# Substitutions in a nanobody designed against halobacterial thioredoxin

The target is thioredoxin from Halobacteria: MTVRLLDFHADWCGPCKTQDPILEELQEELGDAFELQKIDVDEQQDVANQYQVRSLPTLIVESDDGVVDRFVGVTQKEDLEDAISQAAAAA

The starting nanobody, numbered sequentially along its chain: EVQLVESGGGLVQAGGSLRLFCAASGFTVSDYTMAWLRQAPGKRREWVALIDTDGGTDYADSVKDRFTISRDNAKNTVSLQMNSLKPEDTAIYFCARYDGGGAILWGQGTQVTVSS

Co-folded model of the target and the binder:
């Protein structure tokens, strides 16, 4: 069972730069619990469309069973930890 | 419920003009910084123009003095007047809303094609 955190971002997205250090800290603390996947919406437009991403940053926690949680805007580490833990427990 | 719908795109000859419109629903445009972005074929999206809550404007150097962003609070719209158009202005143009708490929302875009 694999928990993934999808980080949708773009070069023109100022708030995405605020999100980046939060994700780095999350990775340091829970790195074995999830796989971080960074998705540039201008390079992978079909993936962004598949998840219906129209705001940045958008963070999606998913498991083998599908999307567990979705966050729009700068999202704090605690909320992401809770979603990752929920996804891991559901497996 | 929150939506941005761009219109006014089309085909224009170099040196010509177009006016783009962004109709907003679910929020009041004067409460947010609003912007236009554009994406040329094969390129990343870039910022073009913005208008802040106080009515202040700023422009990318490549469009300065040719493009004018404005806001119509009565119609809840933002527009972009584009003059002296060049082939390099060819792009999909997106209306965007900056949510001061850390999100950027955009619409589906409108195609502008400038022929030489």
């Amino acid at each position: 069972m694999t928990v993934r955190l999808l980080d949708f971002h773009a070069d023109w997205c100022g708030p995405c730069k605020t999100q980046d250090p939060i994700l780095e800290e999350l990775q340091e603390e829970l790195g074995d619990a999830f796989e971080l996947q960074k998705i540039d919406v201008d390079e992978q437009q079909d993936v962004a469309n598949q998840y219906q991403v129209r705001s940045l940053p958008t963070l999606i926690v998913e498991s083998d069973d599908g999307v567990v949680d979705r966050f729009v805007g700068v999202t704090q580490k605690e909320d992401l930890e809770d979603a990752i833990s929920q996804a891991a427990a559901a497996a | 419920e929150v939506q941005l719908v761009e219109s006014g795109g089309g085909l224009v000859q170099a040196g010509g003009s177009l006016r783009l419109f962004c109709a907003a629903s679910g929020f009041t445009v004067s409460d947010y910084t609003m912007a236009w972005l554009r994406q040329a074929p094969g390129k990343r999206r870039e910022w073009v123009a913005l208008i802040d809550t106080d009515g202040g404007t700023d422009y990318a150097d490549s469009v300065k003095d040719r493009f004018t962003i404005s806001r119509d609070n009565a119609k809840n719209t933002v527009s972009l007047q584009m003059n002296s158009l060049k082939p390099e202005d060819t792009a999909i143009y997106f209306c965007a809303r900056y949510d001061g708490g850390g999100a950027i929302l955009w619409g589906q875009g409108t195609q502008v094609t400038v022929s030489s």

All structures and outcomes here are computed predictions, with no affinity measurements behind them.

## 1. I104T and L105H

With I104T and L105H in CDR3, predicted affinity is lower. Both trade hydrophobic side chains for more polar ones, but neither the start nor the variant is placed reliably on the target, so contacts cannot explain the result.

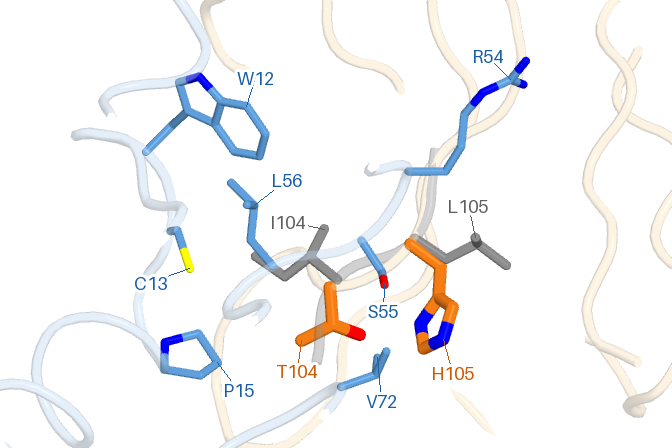
I104T and L105H near target Trp12, Pro15 and Ser55, with old side chains gray, new ones orange and target residues blue. In every panel, a dashed line is a polar contact in that particular model; the text follows the consensus of the predictions, so the two can differ.

## 2. G102P and I104P

G102P and I104P together are expected to hurt. Prolines restrict the CDR3 backbone and remove amide hydrogens that could donate hydrogen bonds, though the binding geometry is too uncertain to confirm this as the cause.

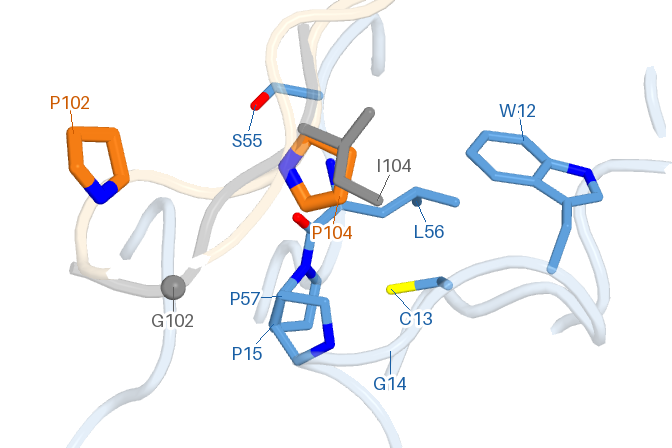
G102P and I104P near target Trp12, Pro15 and Leu56.

## 3. G101N and L105F

G101N and L105F leave predicted affinity about the same. The model does now place CDR3: Asn101 brushes target Val72, Gly73 and Val74, while Phe105 rests against target Arg54 and Ser55. The starting design remains the current lead.

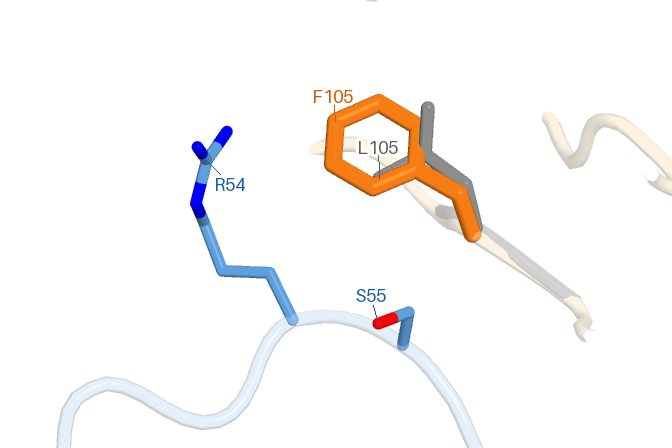
L105F beside target Arg54 and Ser55.

## 4. D58K

D58K, in CDR2, is expected to enhance affinity. The complex now has a defined arrangement, although Lys58 makes no lasting contact with the target. Thioredoxin here is rich in aspartate and glutamate, so replacing a negative charge with a positive one may help at a distance. This variant becomes the current lead.

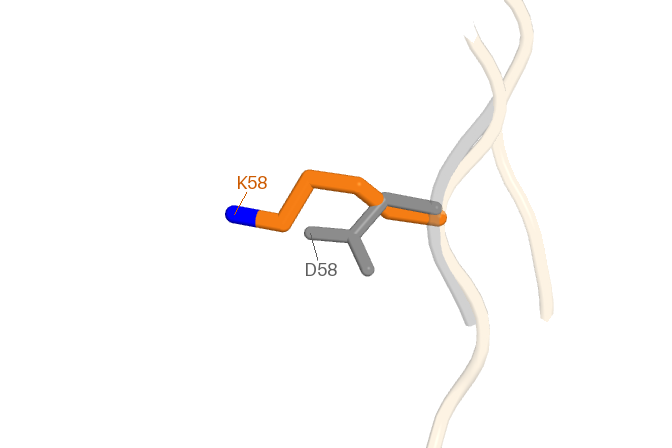
D58K, with no target residue close enough to draw.

## 5. G102R and L105Y

Adding G102R and L105Y makes predicted affinity much higher. Arg102 keeps the backbone hydrogen bond that Gly102 makes with target Val74 and also lies against target Gly73. Tyr105 retains the leucine's contact with target Ser55 and reaches target Val72.

Both larger side chains cover more surface, and arginine adds positive charge, but this variant cannot apportion the credit. Both substitutions join the current lead.

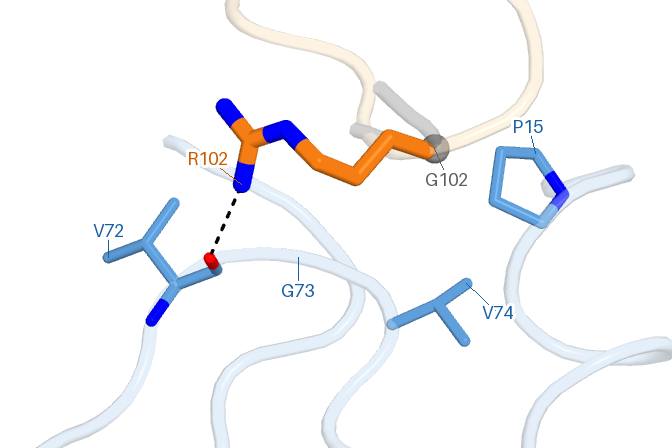
G102R beside target Pro15, Val72, Gly73 and Val74.

## 6. S30Q

S30Q, in CDR1, has no appreciable effect on predicted affinity. Neither serine nor the longer glutamine holds a contact with the target, and the current lead keeps Ser30.

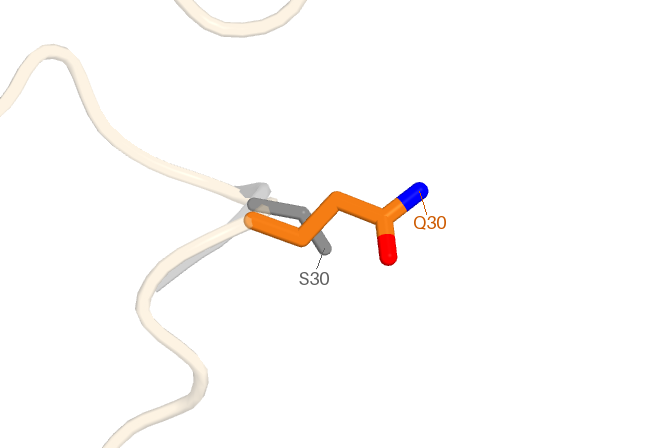
S30Q, with no target residue within drawing range.

## 7. Y98S and A103L

When Y98S and A103L are made in CDR3, the modelled interface deteriorates. Position 98 has no persistent contact with either side chain. Ala103 grazes target Pro15, Leu56, Pro57 and Gly73, whereas Leu103 leans on target Val72 and Gly73, and the binder's Tyr105 loses its contact with Val72. The leucine may crowd its neighbor, though Y98S could also contribute.

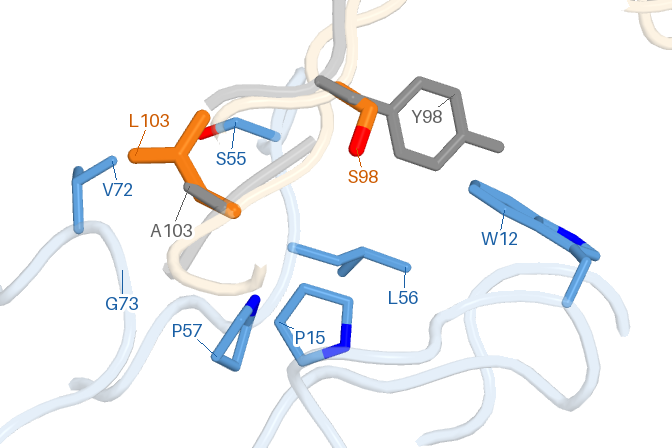
A103L and Y98S with target Trp12, Pro57, Val72 and Gly73.

## 8. A103R and I104V

The variant with A103R and I104V is expected to be a much weaker binder, and its position on the target becomes uncertain. In the current lead, Ile104 nestles against Trp12, Cys13 and Pro15 of thioredoxin's active-site motif, and its backbone hydrogen-bonds to that of target Leu56. Valine offers less hydrophobic surface there, while arginine may be too large for the space around Ala103.

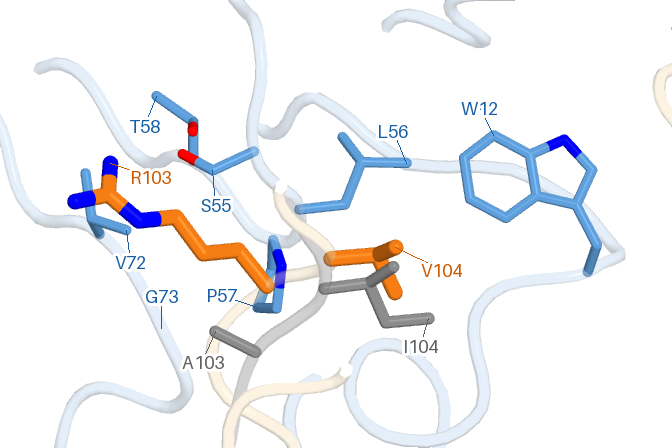
I104V and A103R laid onto the current lead's pose, near target Trp12, Leu56 and Pro57.

## 9. A103G and Y105L

A103G with Y105L is expected to reduce affinity. Gly103 still skims target Pro15, Leu56 and Pro57 but no longer Gly73, and Leu105 keeps target Ser55 while losing Val72. Both substitutions shed contact, and glycine may also loosen the loop.

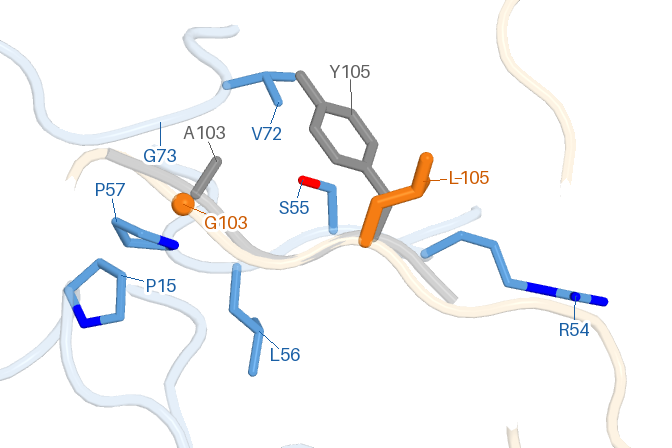
Y105L and A103G near target Pro15, Ser55, Pro57 and Val72.

## 10. I104M

I104M alone gives much lower predicted affinity. Met104 preserves the backbone bond to target Leu56 and the contacts with target Trp12 and Cys13, but loses Pro15. Hydrophobicity thus seems insufficient: the branched, stiffer isoleucine probably fits this surface better than a flexible, unbranched chain.

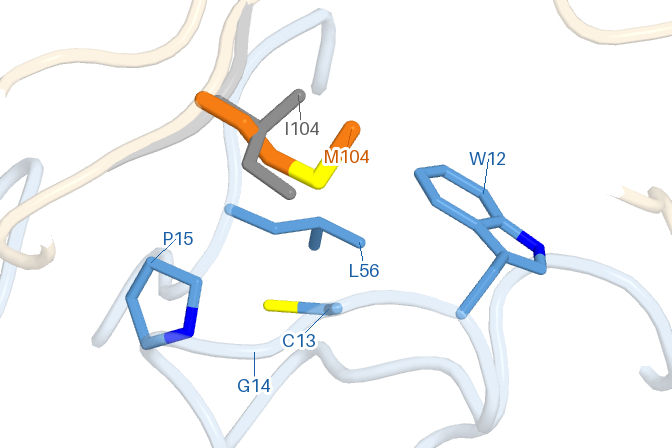
I104M beside target Trp12, Cys13, Pro15 and Leu56.

## 11. G101Y, A103R and Y105N

Combining G101Y, A103R and Y105N is expected to hurt badly. No dependable binding geometry remains. Gly101, which lightly touches target Pro15 and Val74, and Ala103 both give way to bulky residues, while position 105 loses its ring. Crowding is plausible, but no single substitution can be blamed.

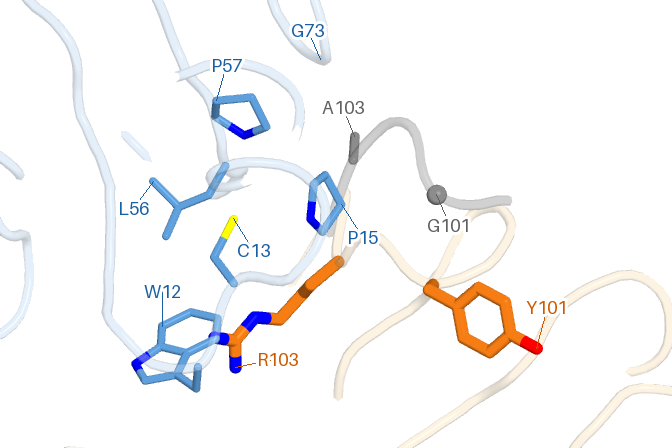
G101Y and A103R superimposed on the current lead's pose, near target Pro15, Pro57 and Gly73.

## 12. G101S, A103L and I104A

Under G101S, A103L and I104A, the modelled interface deteriorates sharply, and the nanobody has no well-defined placement. Alanine at 104 removes most of the side chain that meets target Trp12, Cys13 and Pro15. That is a likely cause, although the added bulk at 101 and 103 may matter too.

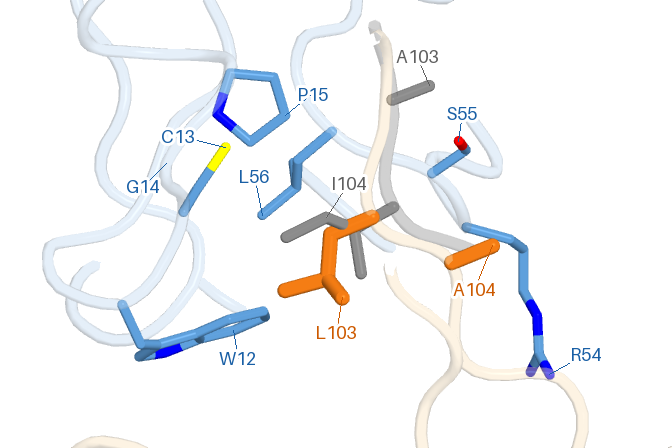
I104A and A103L near target Trp12, Cys13, Pro15 and Leu56.

## 13. Y105L

Reverting a single position with Y105L leaves predicted affinity essentially unchanged. Leu105 only grazes target Arg54 and Ser55, giving up Val72, and the binder's Gln108 loses target Arg54. In possible compensation, the binder's Arg44 meets target Asp42, and the backbone of Ile104 hydrogen-bonds to target Ser55.

The current lead keeps Tyr105, but the ring appears dispensable. This suggests that G102R supplies most of the gain in variant 5, and A103G most of the loss in variant 9.

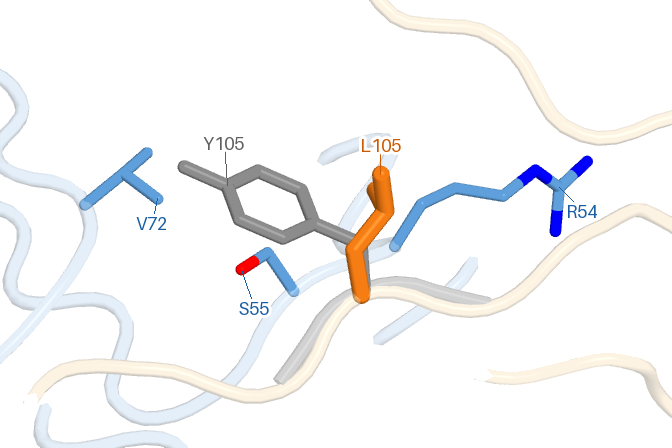
Y105L beside target Arg54, Ser55 and Val72.

## 14. R102S, I104Q and Y105E

R102S, I104Q and Y105E are expected to reduce affinity greatly. Ser102 keeps the backbone bond to target Val74 but loses Gly73, and Glu105 touches target Ser55 without reaching Val72. Gln104 loses target Cys13, keeps Trp12, Pro15 and the Leu56 bond, and adds hydrogen bonds to target Gly14 and Ser55.

The new bonds apparently do not offset the costs, which may include a polar group on a hydrophobic patch and a more negative loop facing an acidic protein.

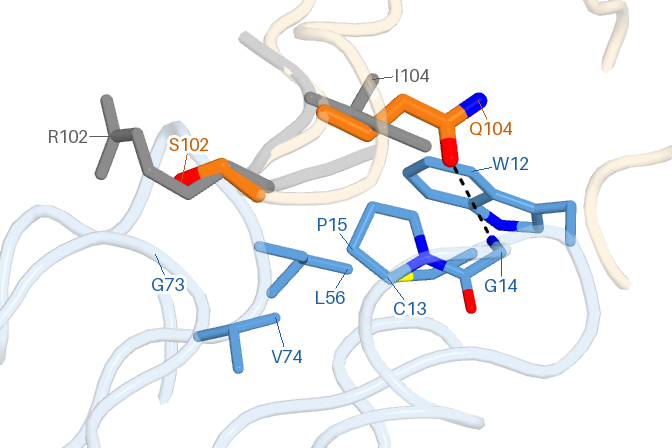
I104Q and R102S near target Trp12, Gly14, Pro15 and Val74.

## 15. A103G and I104V

Predicted affinity with A103G and I104V is lower. Gly103 again loses target Gly73. Val104 keeps the backbone bond to target Leu56 and sits against target Trp12, Cys13 and Leu56, but misses Pro15. The binder's Tyr98 gains a hydrogen bond to the backbone of target Trp12, seemingly too little to repay trimming both side chains.

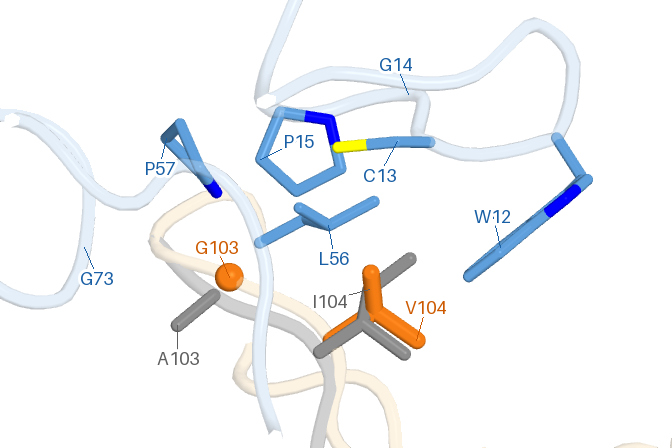
I104V and A103G near target Trp12, Pro15, Leu56 and Gly73.

## 16. A103L and I104V

Pairing A103L with I104V yields an expected weaker binder. Val104 again misses target Pro15, and Leu103 contacts target Val72 and Gly73. The binder's Tyr105 and Gln108 lose target Val72 and Arg54, respectively, while its Arg44 gains target Asp42 and its Tyr98 bonds to the backbone of target Trp12.

Both valine variants 15 and 16 fare better than variant 8, which suggests that Arg103 is especially disruptive.

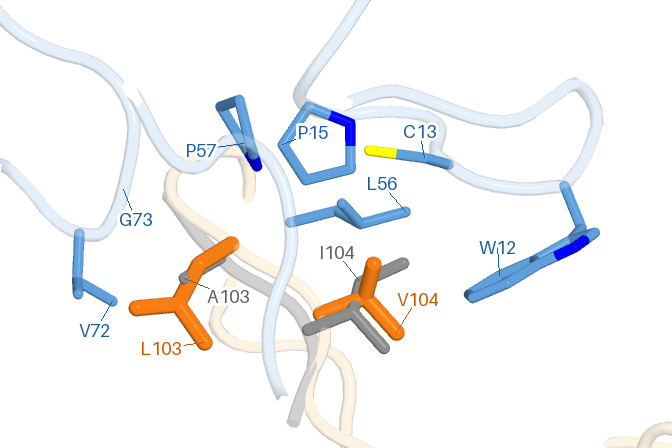
I104V and A103L with target Trp12, Pro15, Val72 and Gly73.

## 17. I104N

I104N by itself is expected to hurt severely. The model can no longer place the nanobody with confidence. Asparagine is close to isoleucine in size, so its polar amide and different shape probably suit the surface of target Trp12, Cys13 and Pro15 poorly.

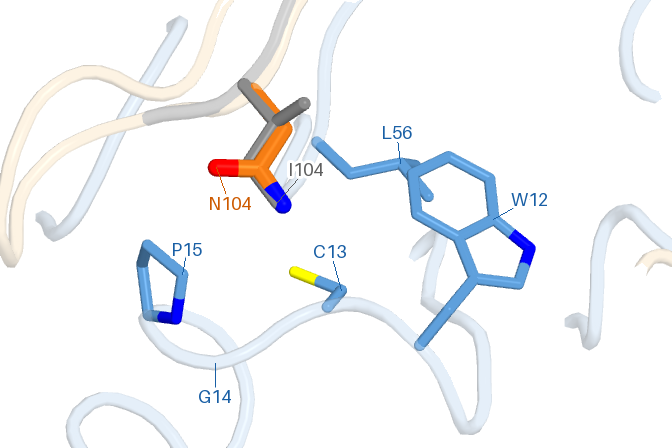
I104N near target Trp12, Cys13, Pro15 and Leu56.

## 18. S30Q, T57S and Y98L

With S30Q in CDR1, T57S in CDR2 and Y98L in CDR3, the modelled interface improves. None of these positions holds a target contact before or after, so the effect appears indirect. In the framework, Trp47 now rests against target Trp12 and hydrogen-bonds to its backbone, and Arg44 meets target Asp42, while Gln39 loses a hydrogen bond to target Gln45.

The smaller Leu98 might let the framework settle around target Trp12, but its effect is not isolated, and S30Q alone is neutral in variant 6. All three substitutions enter the current lead.

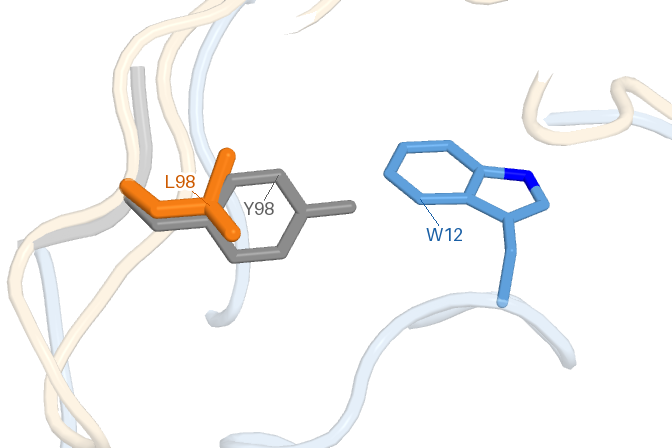
Y98L near target Trp12.

## 19. Y105F

Y105F makes little difference to predicted affinity. Phe105 lies against target Ser55 and Val72 just as tyrosine does, so the hydroxyl seems unnecessary. The current lead retains Tyr105.

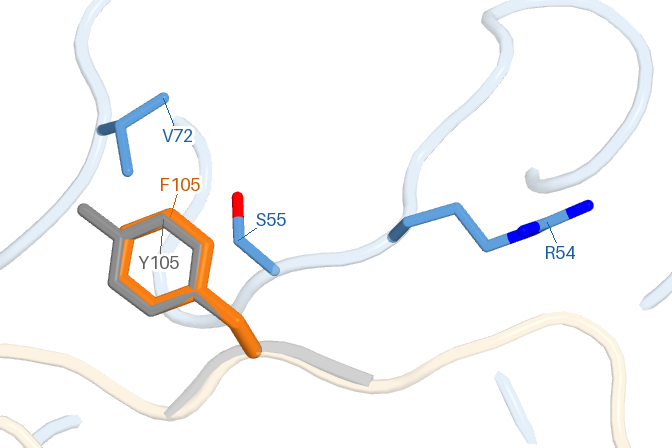
Y105F beside target Arg54, Ser55 and Val72.

## What this target wants from a binder

Variant 18 is the best overall, carrying S30Q, T57S, D58K, Y98L, G102R and L105Y. Its interface is confidently modelled, and its predicted affinity is much higher than that of the start.

Final sequence: EVQLVESGGGLVQAGGSLRLFCAASGFTVQDYTMAWLRQAPGKRREWVALIDTDGGSKYADSVKDRFTISRDNAKNTVSLQMNSLKPEDTAIYFCARLDGGRAIYWGQGTQVTVSS

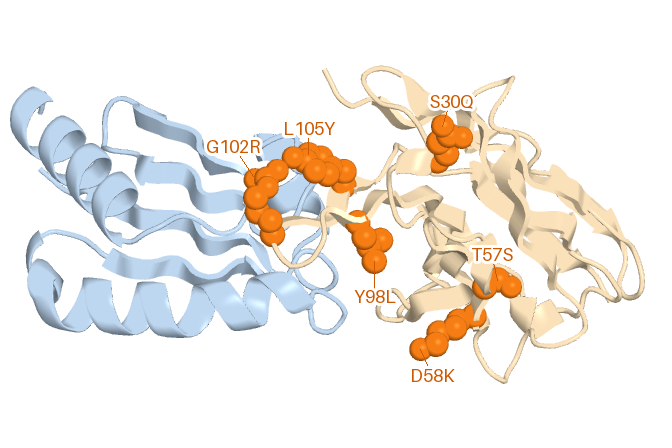
The final complex, with the target pale blue, the binder pale orange and side chains that differ from the start as orange spheres.

In CDR3, the predictions favor isoleucine at 104, covering target Trp12, Cys13 and Pro15 while its backbone pairs with target Leu56. They favor a small alanine at 103 and arginine at 102, which in the final design hydrogen-bonds to the backbones of target Val72 and Val74. Position 105, beside target Ser55, accepts tyrosine, phenylalanine or leucine.

The framework carries much of the remaining interface, although these positions are never varied. The binder's Leu37, Arg45, Trp47 and Trp106 surround target Trp12, and Trp106 also lies along target Val53 to Leu56, pairing backbones with Arg54, which the binder's Gln108 touches too. The binder's Arg44 forms salt bridges with target Asp11, Asp40 and Glu43, and its Arg45 forms one with target Asp42.

Overall, the predictions favor closely fitted hydrophobic side chains around target Trp12 and positive charge on the binder, even at the non-contacting position 58. They disfavor methionine or polar residues at 104, along with combinations that shorten that side chain or replace Ala103 with anything larger or smaller.